The target is a DUF4224 domain-containing protein from Betaproteobacteria.

Target sequence (residues written without a prefix): MFLTPDEIAKLTGRKVRRLQVEQLRTMGIPFYVNAVGRPVVVRSILESKKEPAQPRERWQPKVLRTA

Starting antibody Fv (heavy chain H: and light chain L:, each numbered sequentially): VH: QVQLVQSGSELKKPGASVKVSCKASGYTLTKYAIHWVRQAPGQGLEWMGWIFDYESESTYADDFKGRFVFSLDTSVSTAYLQISSLKAEDTAVYYCARFLFNDPEKDYWGQGTLVTVSS VL: DIVMTQSPLSLPVTPGEPASISCKSSQSLYNEFFKINLLAWYLQKPGQSPQLLIYWASNRASGVPDRFSGSGSGTDFTLKISRVEAEDVGVYYCKQNYGSIAFGQGTKLEIK

Folding the sequences together gives this model.
């Protein structure tokens, strides 16, 4: 899922496409540029890293060795 | 692990040029901008701007438009700061840095490069 | 350009006593998308590169002792040290990245 154009404007505080790109680079936010030259930000990239949910385990046994 | 390792100190005369290097390891240099920060002796930190890989795209703070040029050599994962027509007031420690918004705890700074300009 | 103003510029402290540093910005640092303030605090110990203490105004970086705390919003921000220790000596900087990056002038904390 991508940020909407309005969300990118709020994120960067800029309305102009080139200035949005500059600010994303200044902040260190990963983004892509689409075919028409607009910045595209994947929403999940902006998720907190504080305590990601554990990946869902399958019903299979865990790895057997400890070491 | 991510490291930014800078070239050694430089002693220069006014009017000369200097080129400071900043070698990145532990991540892909082209993924994030490399920032440059100046600190004159006994003074505070001054943000100079950044360079990003795509065709040497750069942004310079107003006070650093002119004699200060950022460049990259991605084949050796190294960013450069070149200062031409050196003046005594260019005497400072120059840092390279990488800032990451979605994990801001992982700011990475080079160790700094002292450039001394004296007659 | 956003101007960052720190006070005091020099802060002599008796060991074990609290310390407080102010940082004011010429415009709001509040980001409407994240609903956070884009303000960080750094400590530069003698002879070292700056190290991050606080990000987003109030979040302690990993490994930073809990005697350090940040607060404030909009244009007014404060870094507090509840009980100063000898290892806290150095220069403290606030930094904003709401616009082009800018640092405060620095506050030199020293033991008297």
């Amino acid at each position: 899922m991508f940020l909407t154009p309005d969300e990118i404007a709020k994120l960067t505080g800029r309305k102009v496409r080139r200035l949005q790109v500059e600010q994303l680079r200044t902040m260190g936010i990963p983004f892509y540029v689409n075919a028409v030259g607009r910045p595209v930000v994947v929403r999940s990239i902006l998720e907190s890293k504080k305590e990601p949910a554990q990946p869902r385990e399958r019903w299979q046994p865990k790895v057997l060795r400890t070491a | 692990q991510v490291q930014l390792v800078q070239s050694g100190s430089e002693l220069k005369k006014p009017g000369a040029s200097v080129k400071v290097s900043c070698k990145a390891s532990g991540y892909t240099l082209t993924k994030y901008a490399i920032h440059w920060v100046r600190q004159a002796p006994g003074q505070g930190l001054e943000w100079m701007g950044w360079i990003f890989d795509y065709e040497s795209e750069s942004t310079y703070a107003d006070d650093f438009k002119g004699r200060f040029v950022f460049s990259l050599d991605t084949s050796v994962s190294t960013a450069y700061l070149q200062i031409s027509s050196l003046k005594a007031e260019d005497t400072a420690v120059y840092y390279c840095a990488r800032f990451l918004f979605n994990d801001p705890e992982k700011d990475y700074w080079g160790q700094g490069t002292l450039v001394t300009v004296s007659s | 350009d956003i101007v960052m103003t720190q006070s005091p510029l020099s802060l002599p402290v008796t060991p074990g006593e609290p310390a407080s540093i102010s940082c004011k910005s010429s415009q709001s640092l509040y980001n409407e998308f994240f609903k956070i303030n884009l303000l960080a605090w750094y400590l530069q110990k003698p002879g070292q590169s700056p190290q991050l203490l606080i990000y987003w105004a109030s979040n302690r970086a990993s490994g930073v002792p809990d005697r350090f705390s940040g607060s404030g919003s909009g244009t007014d921000f404060t870094l507090k040290i509840s009980r100063v220790e000898a290892e806290d000596v150095g220069v403290y900087y606030c930094k904003q990245n709401y616009g082009s990056i800018a640092f405060g002038q620095g506050t030199k904390l020293e033991i008297k």

Every structure and binding outcome here is a computed prediction, and none has been measured.

## Variant 1

H:Phe52Tyr/H:Asn102Leu changes a CDR-H2 ring lying against the target's Arg25 and a CDR-H3 amide that hydrogen-bonds to the Ile45 backbone. The variant scores level with the parent, which stays. In a shifted pose, H:Tyr52 adds a hydrogen bond to Arg25, while H:Leu102 trades its polar contact for packing on Ile29 and Leu46. Gains and losses may cancel.

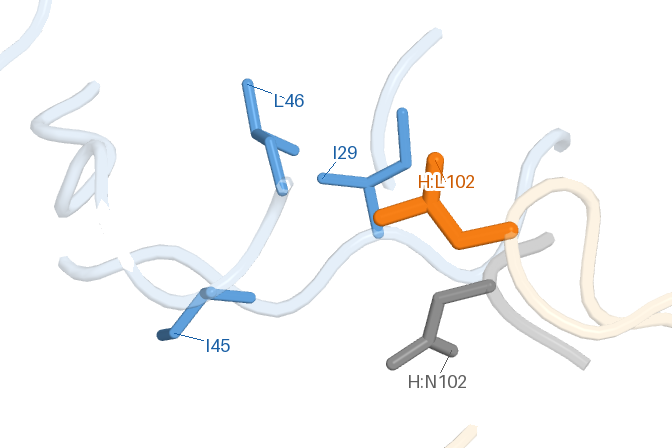
H:Asn102Leu near Ile29, Ile45 and Leu46, with the parent overlaid on the new pose; old side chains are gray, new ones orange and target residues blue. Here and below, any dashes link polar atoms that lie close in one sampled model; only those that persist from model to model count as bonds in the text.

## Variant 2

H:Leu100Ile alters a CDR-H3 residue that only grazes Met27 and Gly28. No change in binding is predicted, and the parent is kept. Isoleucine makes the same marginal contact, as seems reasonable for a swap between hydrophobic isomers.

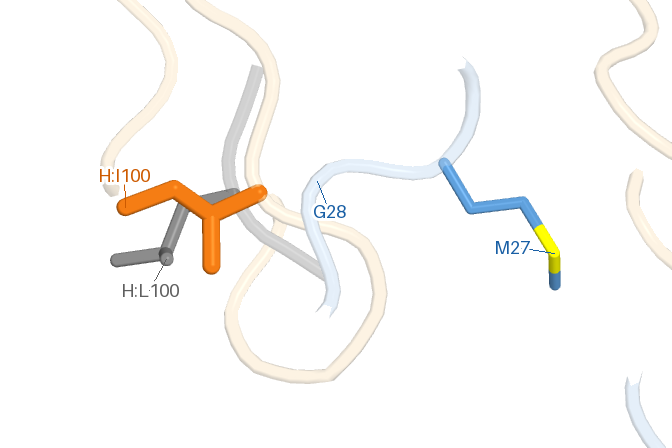
H:Leu100Ile beside Met27 and Gly28, with the parent overlaid on the new pose.

## Variant 3

H:Tyr32Gly/L:Asn31Val replaces a CDR-H1 ring resting on Gly28 and Pro30, and a CDR-L1 amide bonded to the Leu11 backbone. This pair scores far below the parent and is dropped. The binder can no longer be placed reliably. Glycine has no side chain to pack and valine's cannot hydrogen-bond, so either loss could be responsible.

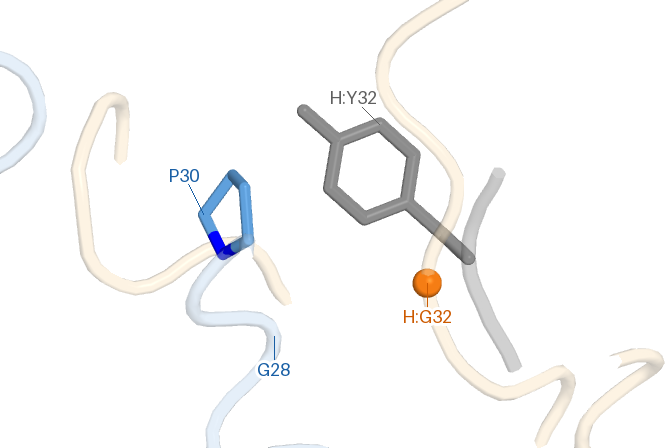
H:Tyr32Gly near Gly28 and Pro30, with the variant overlaid on the parent's pose.

## Variant 4

L:Asn97Thr sits in CDR-L3, where the asparagine hydrogen-bonds to Gln23 through its backbone. The mutation is expected to help, and this variant becomes the parent. That bond survives as the pose shifts, L:Glu32 gains packing on Lys10, and L:Gly99 loses its own bond to Gln23. Threonine shows no new contact itself, so the benefit may come from how it seats the loop.

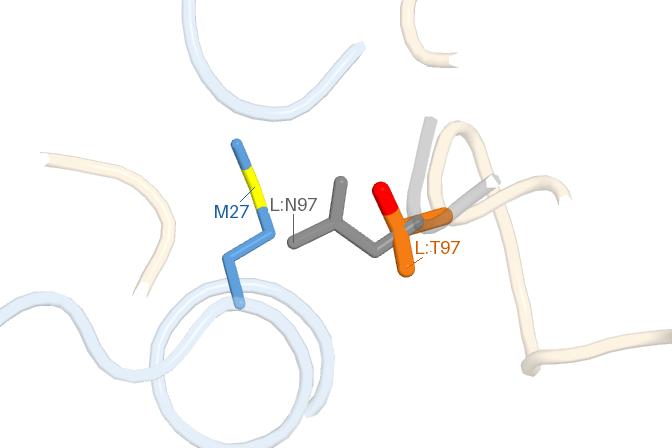
L:Asn97Thr, shown with the target's Met27.

## Variant 5

H:Phe52Tyr/H:Glu57Phe/H:Phe99Tyr changes the ring on Arg25, the CDR-H2 glutamate salt-bridged to that arginine, and a CDR-H3 residue brushing Met27 and Gly28. Together they score below the parent and are discarded.

H:Phe57 packs on Arg25, H:Tyr52 moves to Pro30, and H:Tyr99 remains peripheral. H:Trp50 gains a bond to the Arg25 backbone, but the shifted heavy chain loses packing on Glu22, Thr26 and Gly28. The missing salt bridge is a plausible cause, though it is not tested alone.

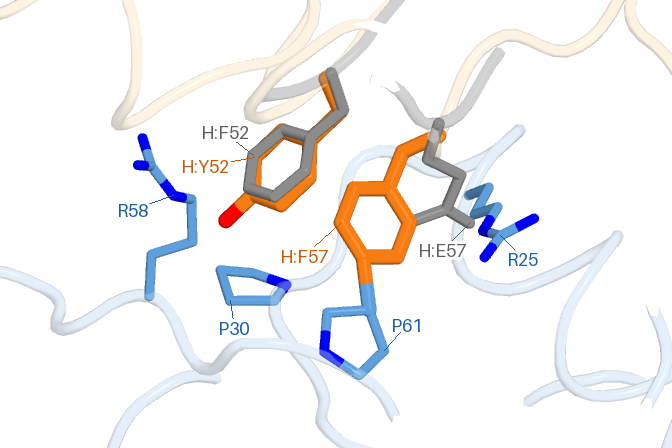
H:Glu57Phe and H:Phe52Tyr near Arg25 and Pro30, with the parent overlaid on the new pose.

## Variant 6

In L:Phe33Leu/L:Tyr98Leu/L:Gly99Asn, the original CDR-L1 ring covers Leu3, Glu7, Lys10, Leu11 and Leu46. In CDR-L3, the tyrosine's backbone bonds to Gln23 and the glycine skims Gln23 and Thr26. The result is a tie, so the parent stands.

L:Leu33 misses only Leu3, L:Leu98 keeps the backbone bond, and L:Asn99 hydrogen-bonds to Arg14. New contacts with Gln23, Thr26 and Lys49 appear elsewhere, perhaps offsetting the reduced packing.

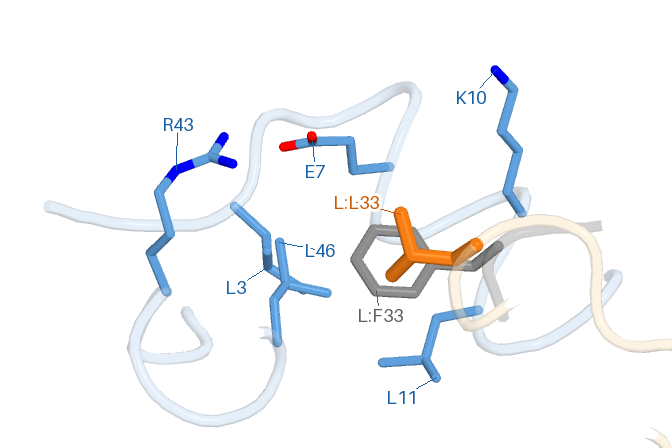
L:Phe33Leu among Leu3, Glu7, Lys10, Leu11 and Leu46.

## Variant 7

H:Phe52Ala/L:Phe33Tyr alters both the ring against Arg25 and the ring on the Leu3, Leu11 and Leu46 patch. The combination is expected to hurt and is set aside. L:Tyr33 keeps its packing and adds a hydrogen bond to Arg43. H:Ala52 still touches Arg25, but the pose moves and H:Tyr32 leaves Gly28. I suspect the much smaller alanine, although the two effects cannot be separated.

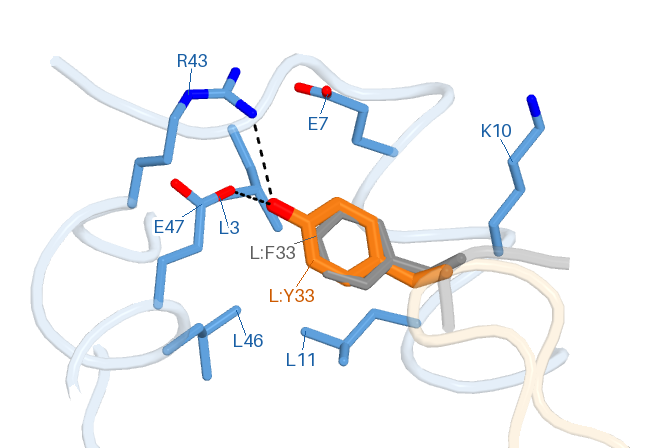
L:Phe33Tyr with Leu3, Leu11, Arg43 and Leu46.

## Variant 8

H:Asn102Leu/L:Gly99Arg replaces the asparagine that bonds to the Ile45 backbone and touches Leu46, plus the glycine skimming Gln23 and Thr26. It scores above the parent and takes its place.

With the pose adjusted, H:Leu102 packs on Ile29, Leu46 and Lys49, while H:Phe101 gives up Ile29. L:Arg99 bonds to the Gly13 backbone and lies against Arg14 despite their like charges, and L:Ser100 gains a backbone bond to Gln23. Leucine suits this largely nonpolar patch, but it brought no net gain in variant 1, so the arginine or the altered context may matter.

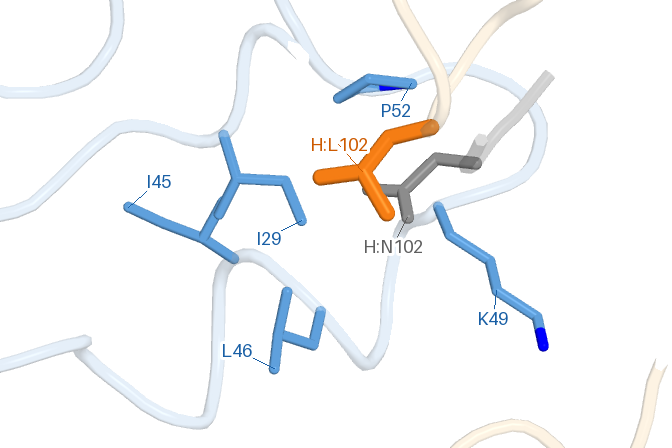
H:Asn102Leu near Ile29, Ile45, Leu46 and Lys49.

## Variant 9

H:Trp50Phe changes the CDR-H2 indole that spans Glu22, Arg25 and Thr26 and hydrogen-bonds to Thr26. It is expected to hurt badly, and the parent remains. Phenylalanine reaches the same residues in a shifted pose, but has no ring NH to donate. The lost bond and smaller ring are the likely reasons.

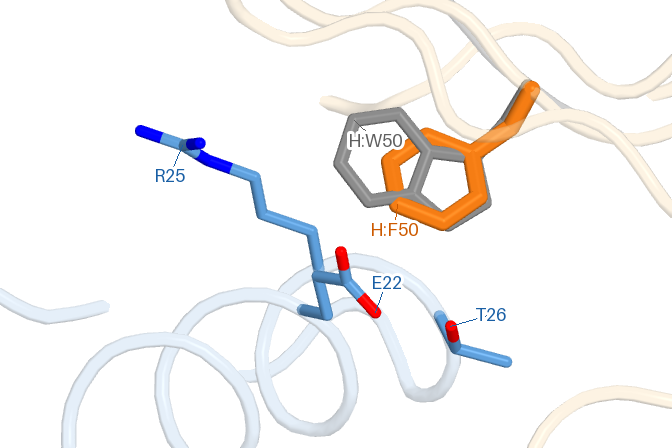
H:Trp50Phe against Glu22, Arg25 and Thr26, with the parent overlaid on the new pose.

## Variant 10

H:His35Gln/H:Leu100Asp swaps a CDR-H1 histidine packed on Thr26 and the leucine at the edge of Met27 and Gly28. The variant falls far below the parent and is rejected. H:Gln35 bonds to the Thr26 backbone, H:Asp100 stays marginal, and H:Phe101 regains Ile29. These contacts do not explain the drop. Losing the histidine's packing or putting a charge in a hydrophobic position could each contribute.

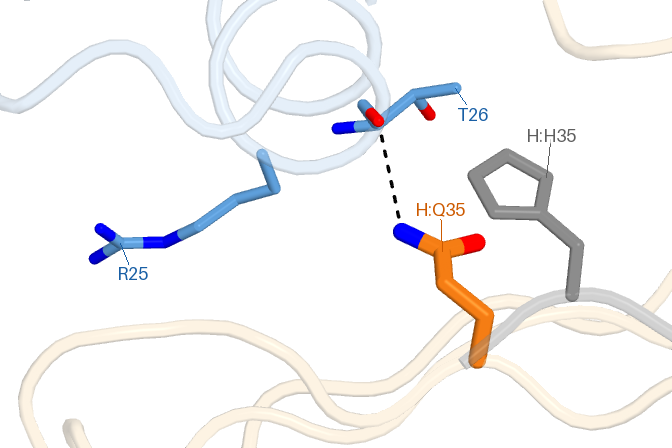
H:His35Gln beside Arg25 and Thr26.

## Variant 11

L:Phe34Asp changes a CDR-L1 ring that sits on Leu11 and Leu46. Its score is far below the parent's, so phenylalanine stays. No dependable binding pose emerges. A carboxylate is costly to strip of water, and two leucine side chains would offer it nothing in return.

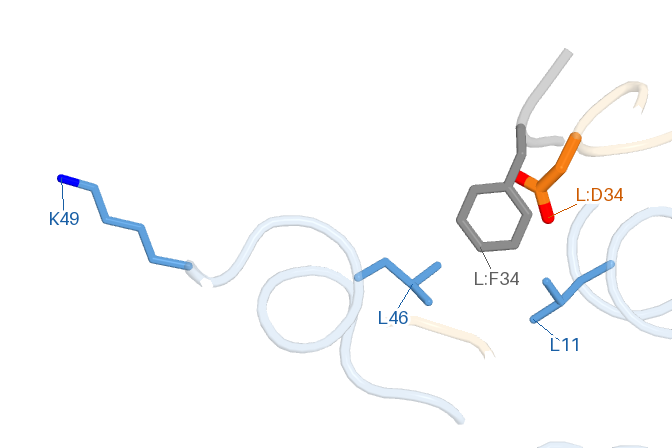
L:Phe34Asp with Leu11, Leu46 and Lys49.

## Variant 12

H:Phe52Leu puts an aliphatic side chain in place of the ring on Arg25. The prediction is that it hurts severely, leaving the parent in place. H:Leu52 finds no lasting contact, and in the shifted pose H:Tyr32 loses Gly28 and H:Trp50 loses Glu22. A flat aromatic face probably suits the arginine best. Size alone is unlikely to explain this, since the alanine-containing variant 7 suffered less.

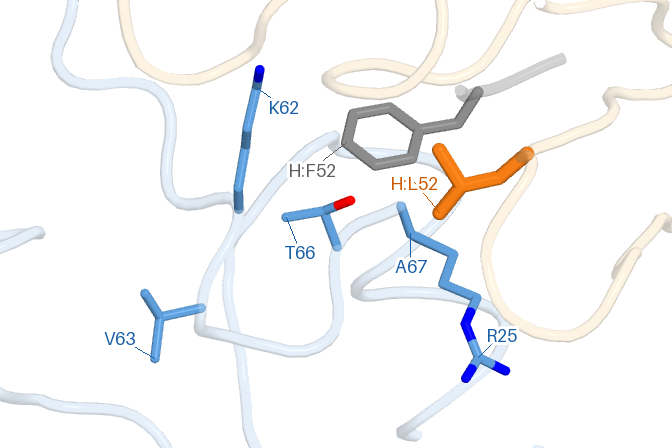
H:Phe52Leu, shown with Arg25, Lys62 and Val63.

## Variant 13

H:Lys31Ser/L:Arg99Gly removes a CDR-H1 lysine touching Pro55 and the arginine engaging Gly13 and Arg14. This scores below the parent and is not kept. H:Ser31 has no stable partner, L:Gly99 makes only glancing contact, and L:Ser100 loses its bond to Gln23. That fits a useful role for the arginine, though the lysine's loss may share the blame.

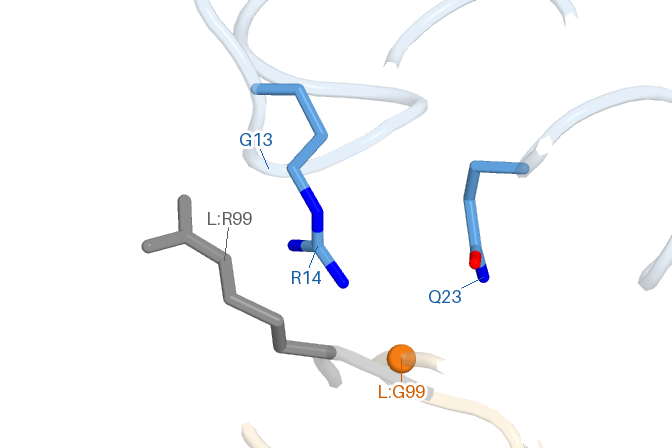
L:Arg99Gly near Gly13, Arg14 and Gln23.

## Variant 14

H:Leu102Met/L:Ser100Thr changes the leucine on Ile29, Leu46 and Lys49, and a CDR-L3 serine whose backbone bonds to Gln23. Predicted binding is about the same, so the parent carries on. H:Met102 holds only Leu46, and L:Thr100 preserves the bond. Both swaps conserve the side chain's character, which may be enough here.

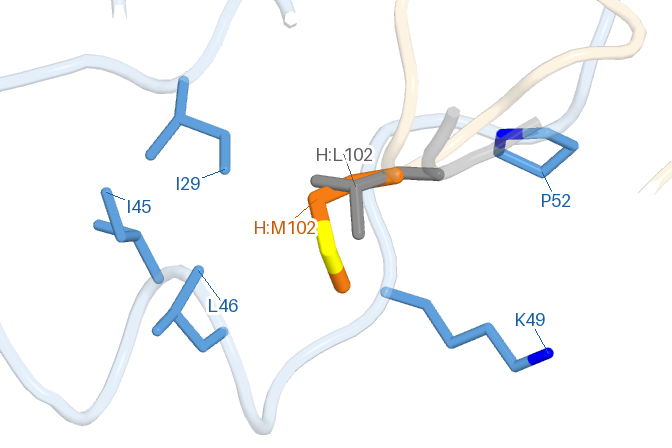
H:Leu102Met near Ile29, Leu46 and Lys49.

## Variant 15

H:Lys31Arg/H:Tyr32Gly alters CDR-H1 neighbours that contact Pro55 and Gly28, respectively. The pair is expected to hurt and is not adopted. Neither new residue holds on to the target, and the Ile29 contact passes from H:Leu102 to H:Phe101. Lost CDR-H1 packing probably costs something, consistent with variants 3 and 13, though none isolates either position.

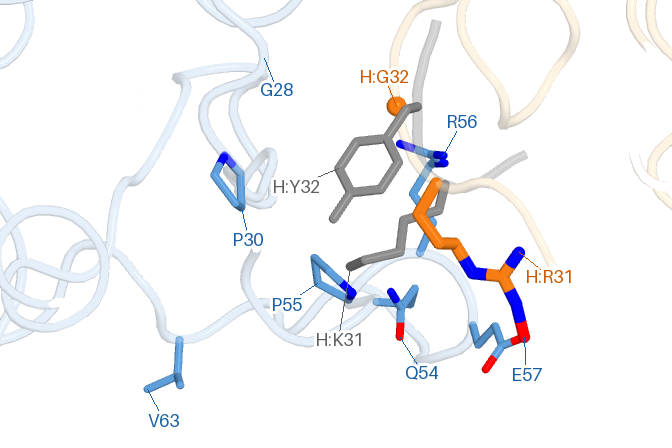
H:Lys31Arg and H:Tyr32Gly near Gly28, Pro30 and Pro55.

## Variant 16

L:Tyr30Leu/L:Tyr98Ser/L:Ser100Gly changes a CDR-L1 tyrosine with no consistent target contact and two CDR-L3 residues whose backbones bond to Gln23. The variant scores above the parent and is carried forward.

L:Leu30 also makes no stable contact, and both Gln23 bonds persist. L:Thr97 now packs on Met27, while L:Arg99 loses its bond to Gly13. Smaller side chains may let CDR-L3 settle more snugly, but no single mutation can be credited.

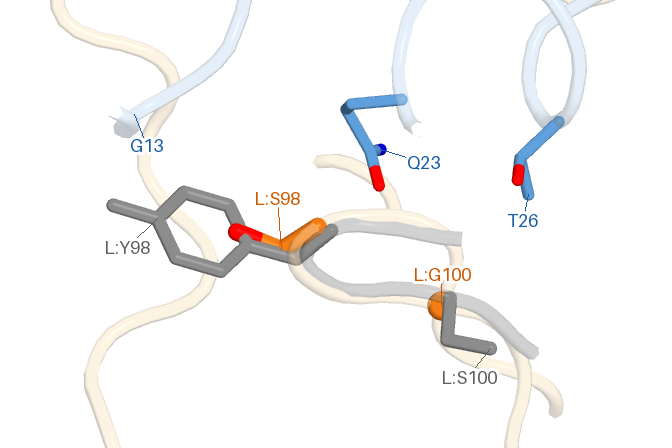
L:Tyr98Ser and L:Ser100Gly near Gly13, Gln23 and Thr26.

## The resulting design

Variant 16 is the best overall, scoring far above the start with a confidently predicted interface. It carries H:Asn102Leu/L:Tyr30Leu/L:Asn97Thr/L:Tyr98Ser/L:Gly99Arg/L:Ser100Gly.

Final sequence: VH: QVQLVQSGSELKKPGASVKVSCKASGYTLTKYAIHWVRQAPGQGLEWMGWIFDYESESTYADDFKGRFVFSLDTSVSTAYLQISSLKAEDTAVYYCARFLFLDPEKDYWGQGTLVTVSS VL: DIVMTQSPLSLPVTPGEPASISCKSSQSLLNEFFKINLLAWYLQKPGQSPQLLIYWASNRASGVPDRFSGSGSGTDFTLKISRVEAEDVGVYYCKQTSRGIAFGQGTKLEIK

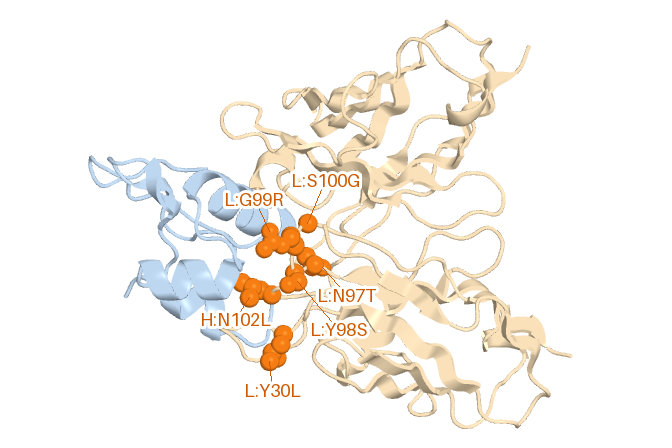
The whole final complex, with the target pale blue, the binder pale orange and side chains that differ from the start as orange spheres.

## What this target wants

Along the target's Glu22 to Met27 stretch, the predictions favor H:Trp50 for packing and a hydrogen bond to Thr26, and an aromatic at H:52 against Arg25. They also support keeping the H:Glu57 salt bridge and H:His35, although these were changed only in combinations. H:Phe101 on Met27 and L:Ile101 on Thr26 persist but were never varied.

Around Leu11, Ile29 and Leu46, the models prefer hydrophobic side chains: phenylalanine at L:34, phenylalanine or possibly leucine at L:33, and leucine or methionine at H:102. L:Asn31 supplies a hydrogen bond to the Leu11 backbone.

CDR-L3 holds Gln23 through its backbone, leaving its side chains freer to vary. The favored set is threonine at L:97, arginine at L:99 and small residues at L:98 and L:100.

The clearest predicted things to avoid are aspartate at L:34, phenylalanine at H:50 and leucine at H:52. Evidence from combined mutations also argues against stripping the CDR-H1 side chains at H:31 and H:32 or placing an acid at H:100.